Scientist: The target is a DUF1499 domain-containing protein from Minwuia, possibly a single domain of it: MIDFATFELNRKPNQFLLAPDGLCQNATPHERAPSFDLPADMLINRFRTVALAEPRVRVLEDERRRGQMVFVQKSKVFRFPDHVDVLAIEMPEGRSTIAVYSRSRLGYRDFGVNRRRVHDWLAKLEN

The starting nanobody, numbered sequentially along its chain, is: QVQLQESGGGLVQAGGSLRLSCAASGNTFSRLSFGWYRQAPGKEREFVAGITYGGMIFYADSVKGRFTISRDNAKNTVYLQMNSLKPEDTAVYYCAVTRGFNVWRSSYLDYWGQGTQVTVSS

Here is the predicted structure of the unmutated complex.
Amino acid sequence: MIDFATFELNRKPNQFLLAPDGLCQNATPHERAPSFDLPADMLINRFRTVALAEPRVRVLEDERRRGQMVFVQKSKVFRFPDHVDVLAIEMPEGRSTIAVYSRSRLGYRDFGVNRRRVHDWLAKLEN
Amino acid sequence: QVQLQESGGGLVQAGGSLRLSCAASGNTFSRLSFGWYRQAPGKEREFVAGITYGGMIFYADSVKGRFTISRDNAKNTVYLQMNSLKPEDTAVYYCAVTRGFNVWRSSYLDYWGQGTQVTVSS
């Protein structure tokens, strides 16, 4: 489980970080996070439901008490693991925002898989 | 385990200022997120301001523009500067912490201080 406040991105083009301003002190997000019109505990539970509905996904770590979880998704043929860290952050008036870090554990290039995963999973949260 | 001690409360006239302090014991201060909460007599405890481990800051709408939260890692202390105080700010003010990033709800907070009374007279 990464510490979103202090972790550093690796140098490989096999990762994607989406986060709100002010969270990541030692990493520059690739994309700014949206906000959501629901509390953080509901957001992280909805994210878990979306993630587990995807093929070959499992929970690796569950720290939902602190708003954070880690998932793994393995590729279909070679079973290469990608890790997905998610943090849900409470905002005023029953709103929340999110940080998501998706990265490949093997290889050098991901051919856009991590960026696509984050975009696809976030799009499903809104439905 | 973390112990929290609030200070800086007292009696002040409307329009005045106070600075609350929350001193944290323990060697993990820089990894904690802090929330200030308040509770007036007969009312439920409500969020006032929060500062996360990563430096994100949140305010309740009722205090925005008047209150400022800050942290000093060298002194293991979080501050709440309260300006332009109103009688409706009268409450016991509590400092609370979590090792997570969520400070907006009391259910996220692990440890609470004893509270400091703030009384704003008209």

Colleague: All the structures and outcomes here are model predictions, with no experimental test behind them.

Scientist: Take S106->A with S107->D in the nanobody's CDR3. How does that variant bind compared with the starting design?

Colleague: It is predicted to bind more weakly, so the starting design remains the parent, our best so far. Neither serine contacts the target steadily, and the variant cannot be placed with confidence. Lost side-chain contacts don't explain this result.

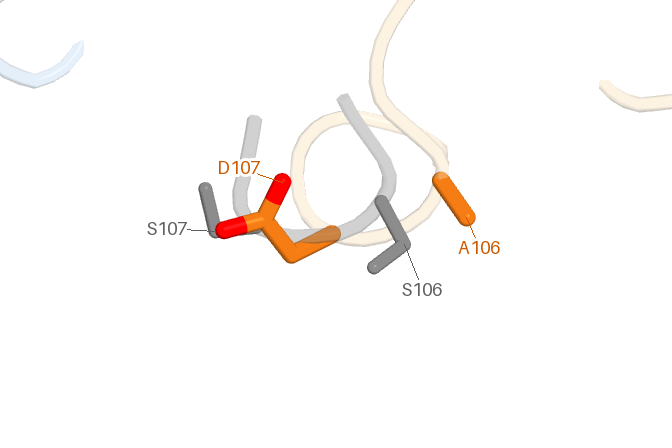
S106->A and S107->D, with no target residue near enough to draw; close-ups show old side chains in gray, new ones in orange and target residues in blue. Dashes in these pictures mark polar contacts in a single prediction; the text goes by what most predictions agree on, which may be fewer bonds.

Scientist: Does R105->Q, also in CDR3, lose affinity?

Colleague: Yes, the predicted loss is large, and the parent stays. R105 forms salt bridges with the target's D41 and E90, while the variant has no reliable pose. Glutamine can donate hydrogen bonds but carries no charge, which suggests this acidic pair needs a positive partner.

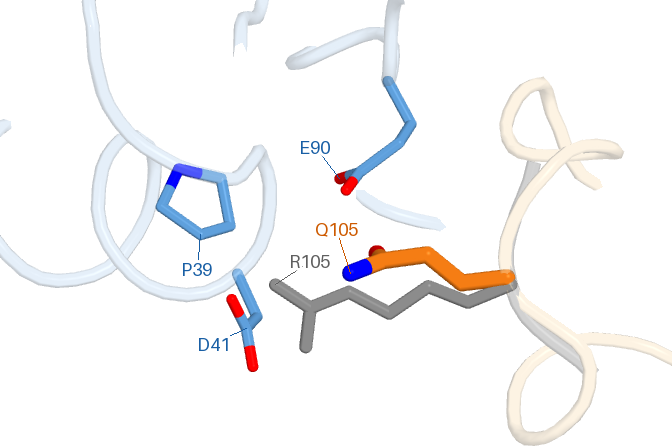
R105->Q laid onto the parent's pose, beside target residues P39, D41 and E90.

Scientist: With S107->Y and D110->N in that loop, does the nanobody still hold on as well?

Colleague: No, it is expected to hold on far less well, and we keep the parent. S107 has no stable contact, but D110 pairs with the target's R65. No dependable pose emerges. Neutralizing the aspartate is a plausible cause, though the tyrosine could contribute.

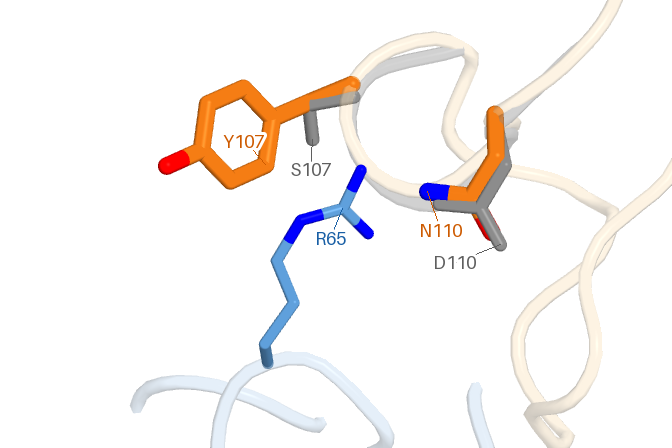
S107->Y and D110->N laid onto the parent's pose, with target residue R65.

Scientist: How does S107->W alone compare?

Colleague: Its predicted binding is about the same, so it isn't adopted. Neither serine nor tryptophan engages the target consistently. The position evidently has room for bulk, which points toward D110->N as the trouble in the previous pair.

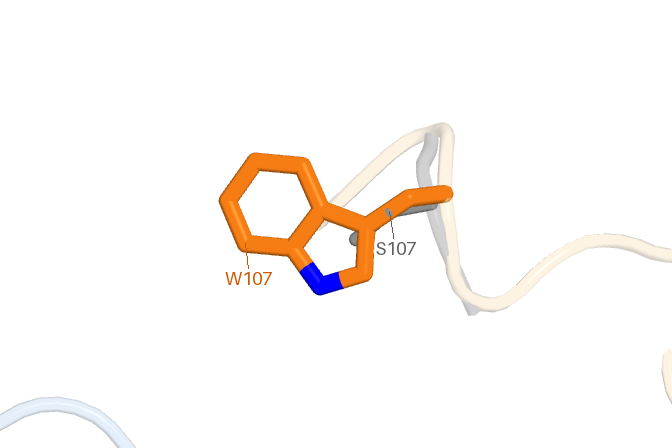
S107->W, with no target residue close enough to be drawn.

Scientist: Does Y53->S in CDR2, together with F101->Y in CDR3, cost affinity?

Colleague: No, predicted affinity rises, and this becomes the parent. Y53 hydrogen-bonds to the target's D3 and rests against D3 and A5, whereas serine only grazes A5. Y101 keeps the phenylalanine's packing against target A5, L23 and L87, and adds hydrogen bonds to D3 and the backbone of F4 and A5. Elsewhere, the nanobody's D110 gains a salt bridge with target R66, and its N102 stops packing against E90.

Tyrosine seems suited to a greasy patch with polar groups at its edge, but the two substitutions aren't tested separately.

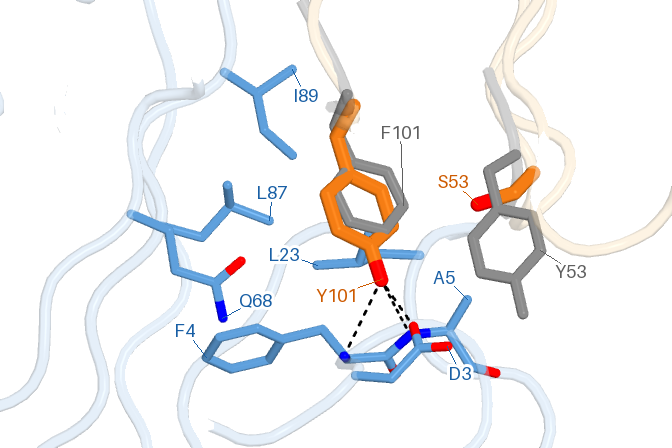
Y53->S and F101->Y, with target residues including D3, F4, A5, L23 and L87.

Scientist: Does G54->S in CDR2 hold on as well as this new parent?

Colleague: Yes, about as well in the model, so glycine stays. Serine retains the glycine's backbone hydrogen bond to target Q25, adds one to the backbone of G22, and touches A5 and L23. However, the nanobody's M56 loses contact with target P20, and Y101 loses its bond to the F4 backbone. The gains and losses may cancel.

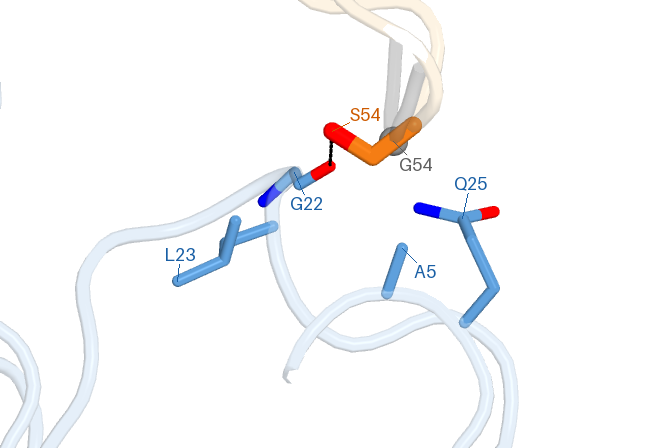
G54->S among target residues A5, G22, L23 and Q25.

Scientist: How does S53->M with Y101->L compare?

Colleague: It is predicted to bind much more weakly and is dropped. There is no trustworthy pose for it. S53 makes little contact, but leucine has neither the ring nor the hydroxyl that Y101 presents to the target's D3, F4 and A5. I suspect that loss, without being able to clear the methionine.

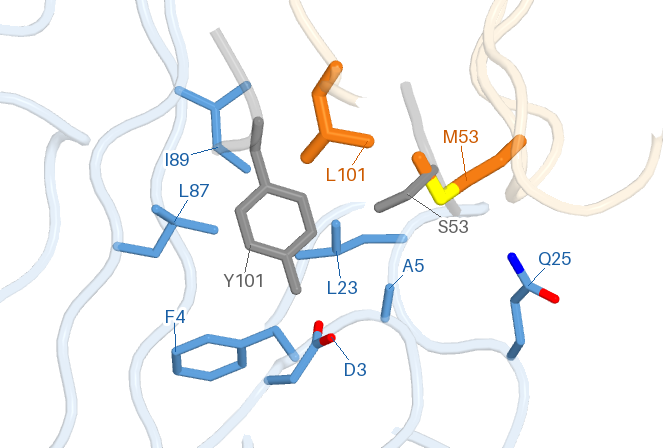
S53->M and Y101->L, with target residues including D3, F4, A5, L23, Q25 and L87.

Scientist: Is affinity lost with G54->L and R105->L together?

Colleague: Yes, computed affinity falls sharply, and the parent stands. G54 bonds to target Q25 through its backbone, and R105 bridges D41 and E90; the variant has no convincing placement. Given the glutamine result, removing the charge at 105 could be enough, so we learn little about position 54.

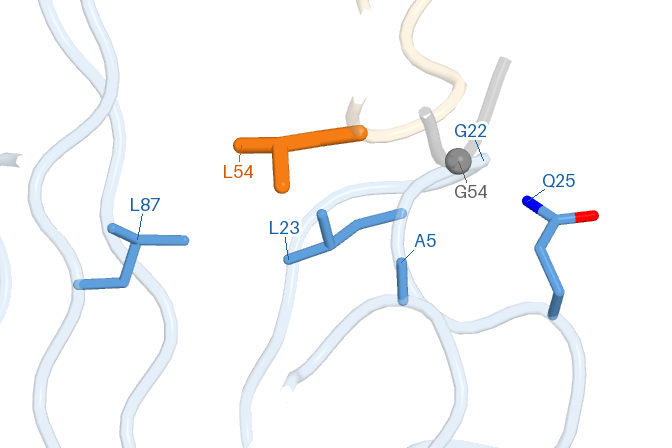
G54->L, one of the two substitutions, near target residues A5, G22, L23, Q25 and L87.

Scientist: With S53->P in CDR2 and W104->Y in CDR3, does it still hold on?

Colleague: Yes, and better, by prediction, so both are carried forward. Where serine brushes target A5, proline packs against it, and a backbone hydrogen bond to Q25 now comes from position 53 instead of G54. W104 lies against target E90 and P92 in the parent, and tyrosine reaches M91 too. The nanobody's M56 and F58 also pick up target I89, and N102 bonds to the backbone of target R66.

Proline may steady CDR2, and the smaller ring may let the surfaces settle together, but neither can be credited alone.

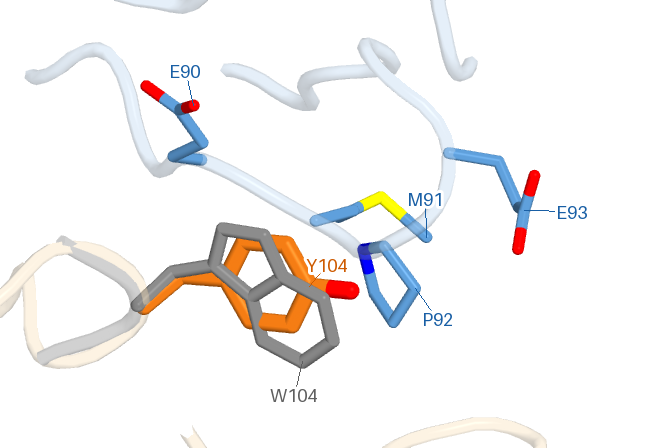
W104->Y, one of the two substitutions, against target residues E90, M91, P92 and E93.

Scientist: How does R105->L by itself compare with that parent?

Colleague: Its modelled binding is far weaker, so arginine stays. Leucine still packs against target E90, as arginine does, but both salt bridges vanish. The new contacts with target I89 and the R66 backbone go as well. Packing alone apparently cannot replace the charge.

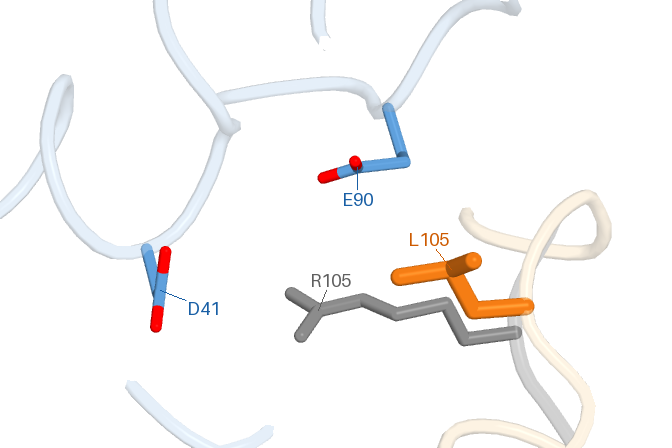
R105->L beside target residues D41 and E90.

Scientist: Does Y101->H with R105->Y lose affinity?

Colleague: Yes, a great deal in the prediction, and neither is kept. Histidine preserves the hydrogen bond to target D3 and the packing on A5, L23 and L87, but misses the backbone of F4 and A5. Y105 leans on E90 without either salt bridge, and the nanobody's N102 lets go of target R66. The result fits the other uncharged replacements at 105, leaving histidine's own cost unclear.

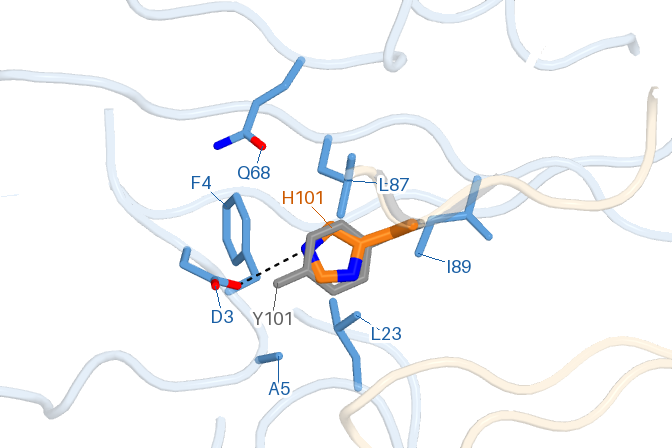
Y101->H, one of the two substitutions, with target residues including D3, F4, A5, L23 and L87.

Scientist: Does the nanobody hold on as well with N102->W and D110->Y in CDR3?

Colleague: No, its predicted grip is far poorer, and the parent is unchanged. N102 hydrogen-bonds to the target backbone at R66, A88 and E90 and touches I89, while D110 pairs with R66. The variant finds no credible pose. Bulky aromatics replace a compact amide and a charge, and either change could be responsible.

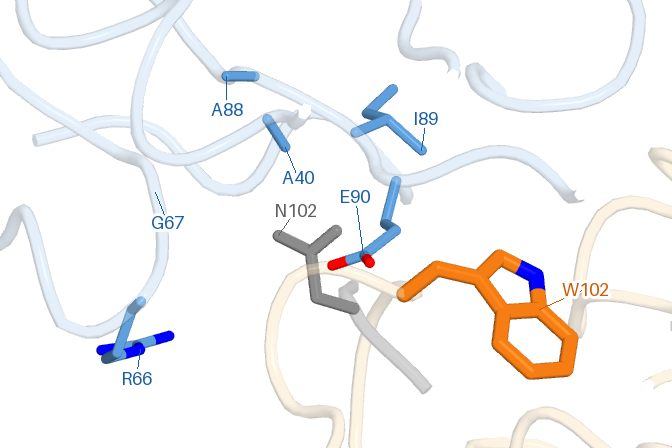
N102->W, one of the two substitutions, with target residues including R66, A88, I89 and E90.

Scientist: How does N102->I compare on its own?

Colleague: It is also predicted to bind far more weakly, again without a reliable pose, so asparagine stays. Isoleucine is fairly close in size, but its side chain cannot hydrogen-bond. The target's backbone here probably needs a polar partner that fits closely, as the amide does.

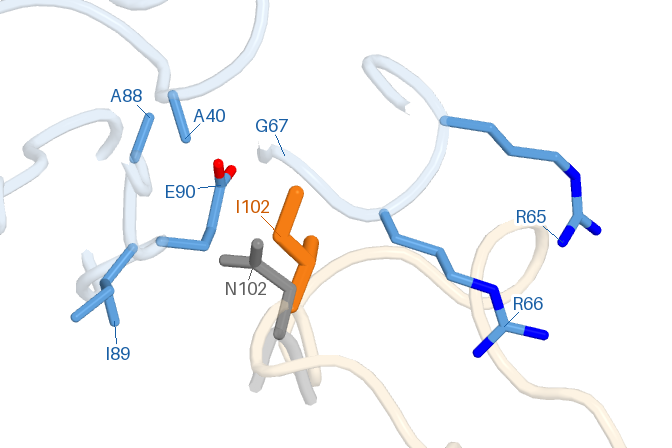
N102->I, with target residues including R66, A88, I89 and E90.

Scientist: Does Y104->V lose affinity?

Colleague: No, it is predicted to gain, and it becomes the parent. Valine covers the same target residues as tyrosine: E90, M91 and P92. The nanobody's F58 now reaches P92, although M56 loses I89. This surface seems not to need an aromatic ring at 104, and a compact hydrophobic side chain may let F58 come closer.

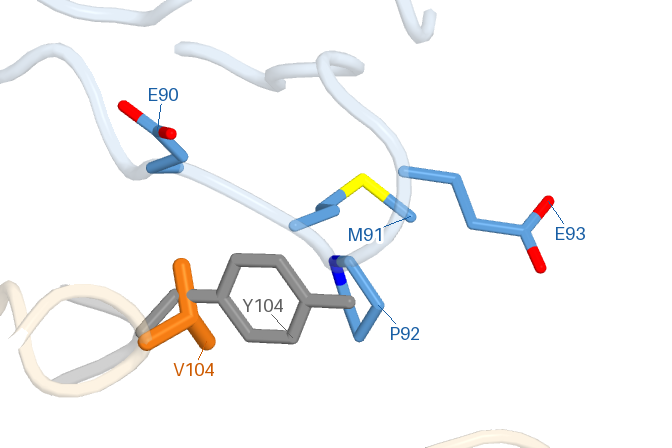
Y104->V against target residues E90, M91, P92 and E93.

Scientist: With G54->R in CDR2 and Y108->V in CDR3, does it hold on as well as before?

Colleague: No, far less well according to the model, so we keep the parent. Glycine only skims the target, while arginine packs against A5 and Q25 and makes a backbone hydrogen bond to Q25. Valine gives up the contact of Y108 with target E90.

The neighbors shift too: the nanobody's M56 trades target G22 for I89, N102 gains packing on E90 but loses its bond to R66, and R105 stops packing on E90. Y108 may support the arrangement around that glutamate, or R54 may displace the nanobody.

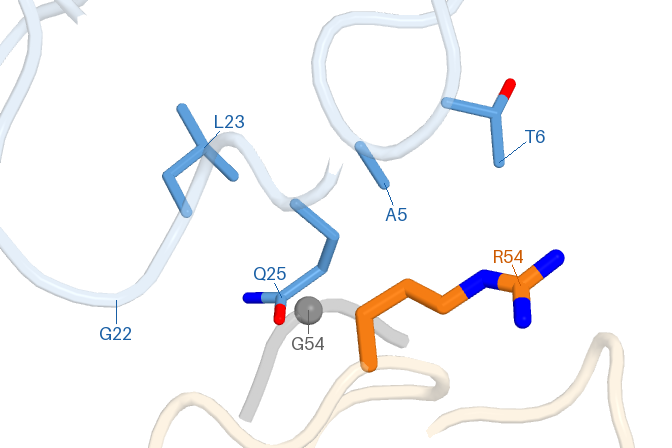
G54->R, one of the two substitutions, near target residues A5, T6, G22, L23 and Q25.

Scientist: How does G54->L with G100->L, in CDR2 and CDR3, compare?

Colleague: Predicted binding is much weaker, and both glycines stay. G54 lightly touches target A5, G22, L23 and Q25, and G100 just reaches R66. The variant cannot be positioned confidently. Leucine could crowd the interface or disfavor a loop shape that glycine allows, at either position.

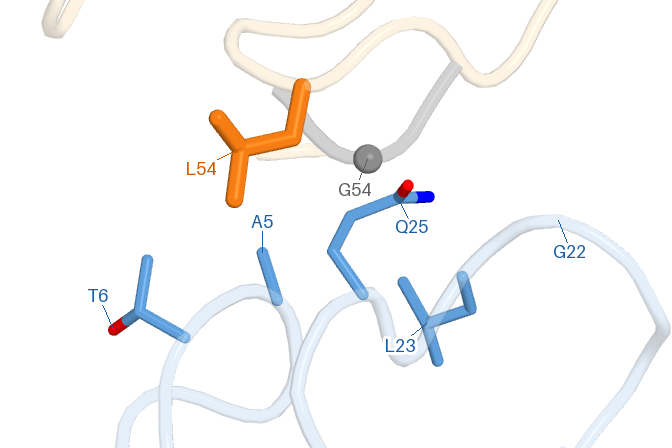
G54->L, one of the two substitutions, near target residues A5, T6, G22, L23 and Q25.

Scientist: Which design is best overall?

Colleague: The one carrying Y53->P, F101->Y and W104->V relative to the start. It is predicted to bind far better than the starting nanobody, with a confidently modelled interface. Its sequence is: QVQLQESGGGLVQAGGSLRLSCAASGNTFSRLSFGWYRQAPGKEREFVAGITPGGMIFYADSVKGRFTISRDNAKNTVYLQMNSLKPEDTAVYYCAVTRGYNVVRSSYLDYWGQGTQVTVSS

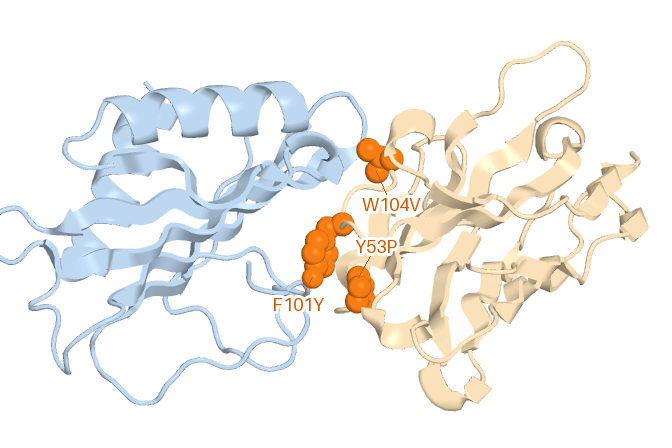
The final complex, with the target pale blue, the nanobody pale orange and side chains that differ from the start as orange spheres.

Scientist: So what does this target want from a binder?

Colleague: The predictions favor a CDR3 with arginine at 105 for the target's D41 and E90, and asparagine at 102 for its backbone at R66, A88 and E90. Single substitutions support both, along with a compact hydrophobic residue at 104 against E90, M91 and P92. Paired substitutions suggest tyrosine at 101 for the patch around target D3, A5, L23 and L87, aspartate at 110 for R66, tyrosine at 108 against E90, and proline at 53 against A5.

The nanobody's M56 and F58 add packing around target L23 and M91, respectively, though neither is varied. The predictions argue against removing the charge at 105 or putting a hydrophobic residue at 102. Bulk at 54 or 100 is suspect but never tested alone, and serine at 54 or tryptophan at 107 brings no predicted gain.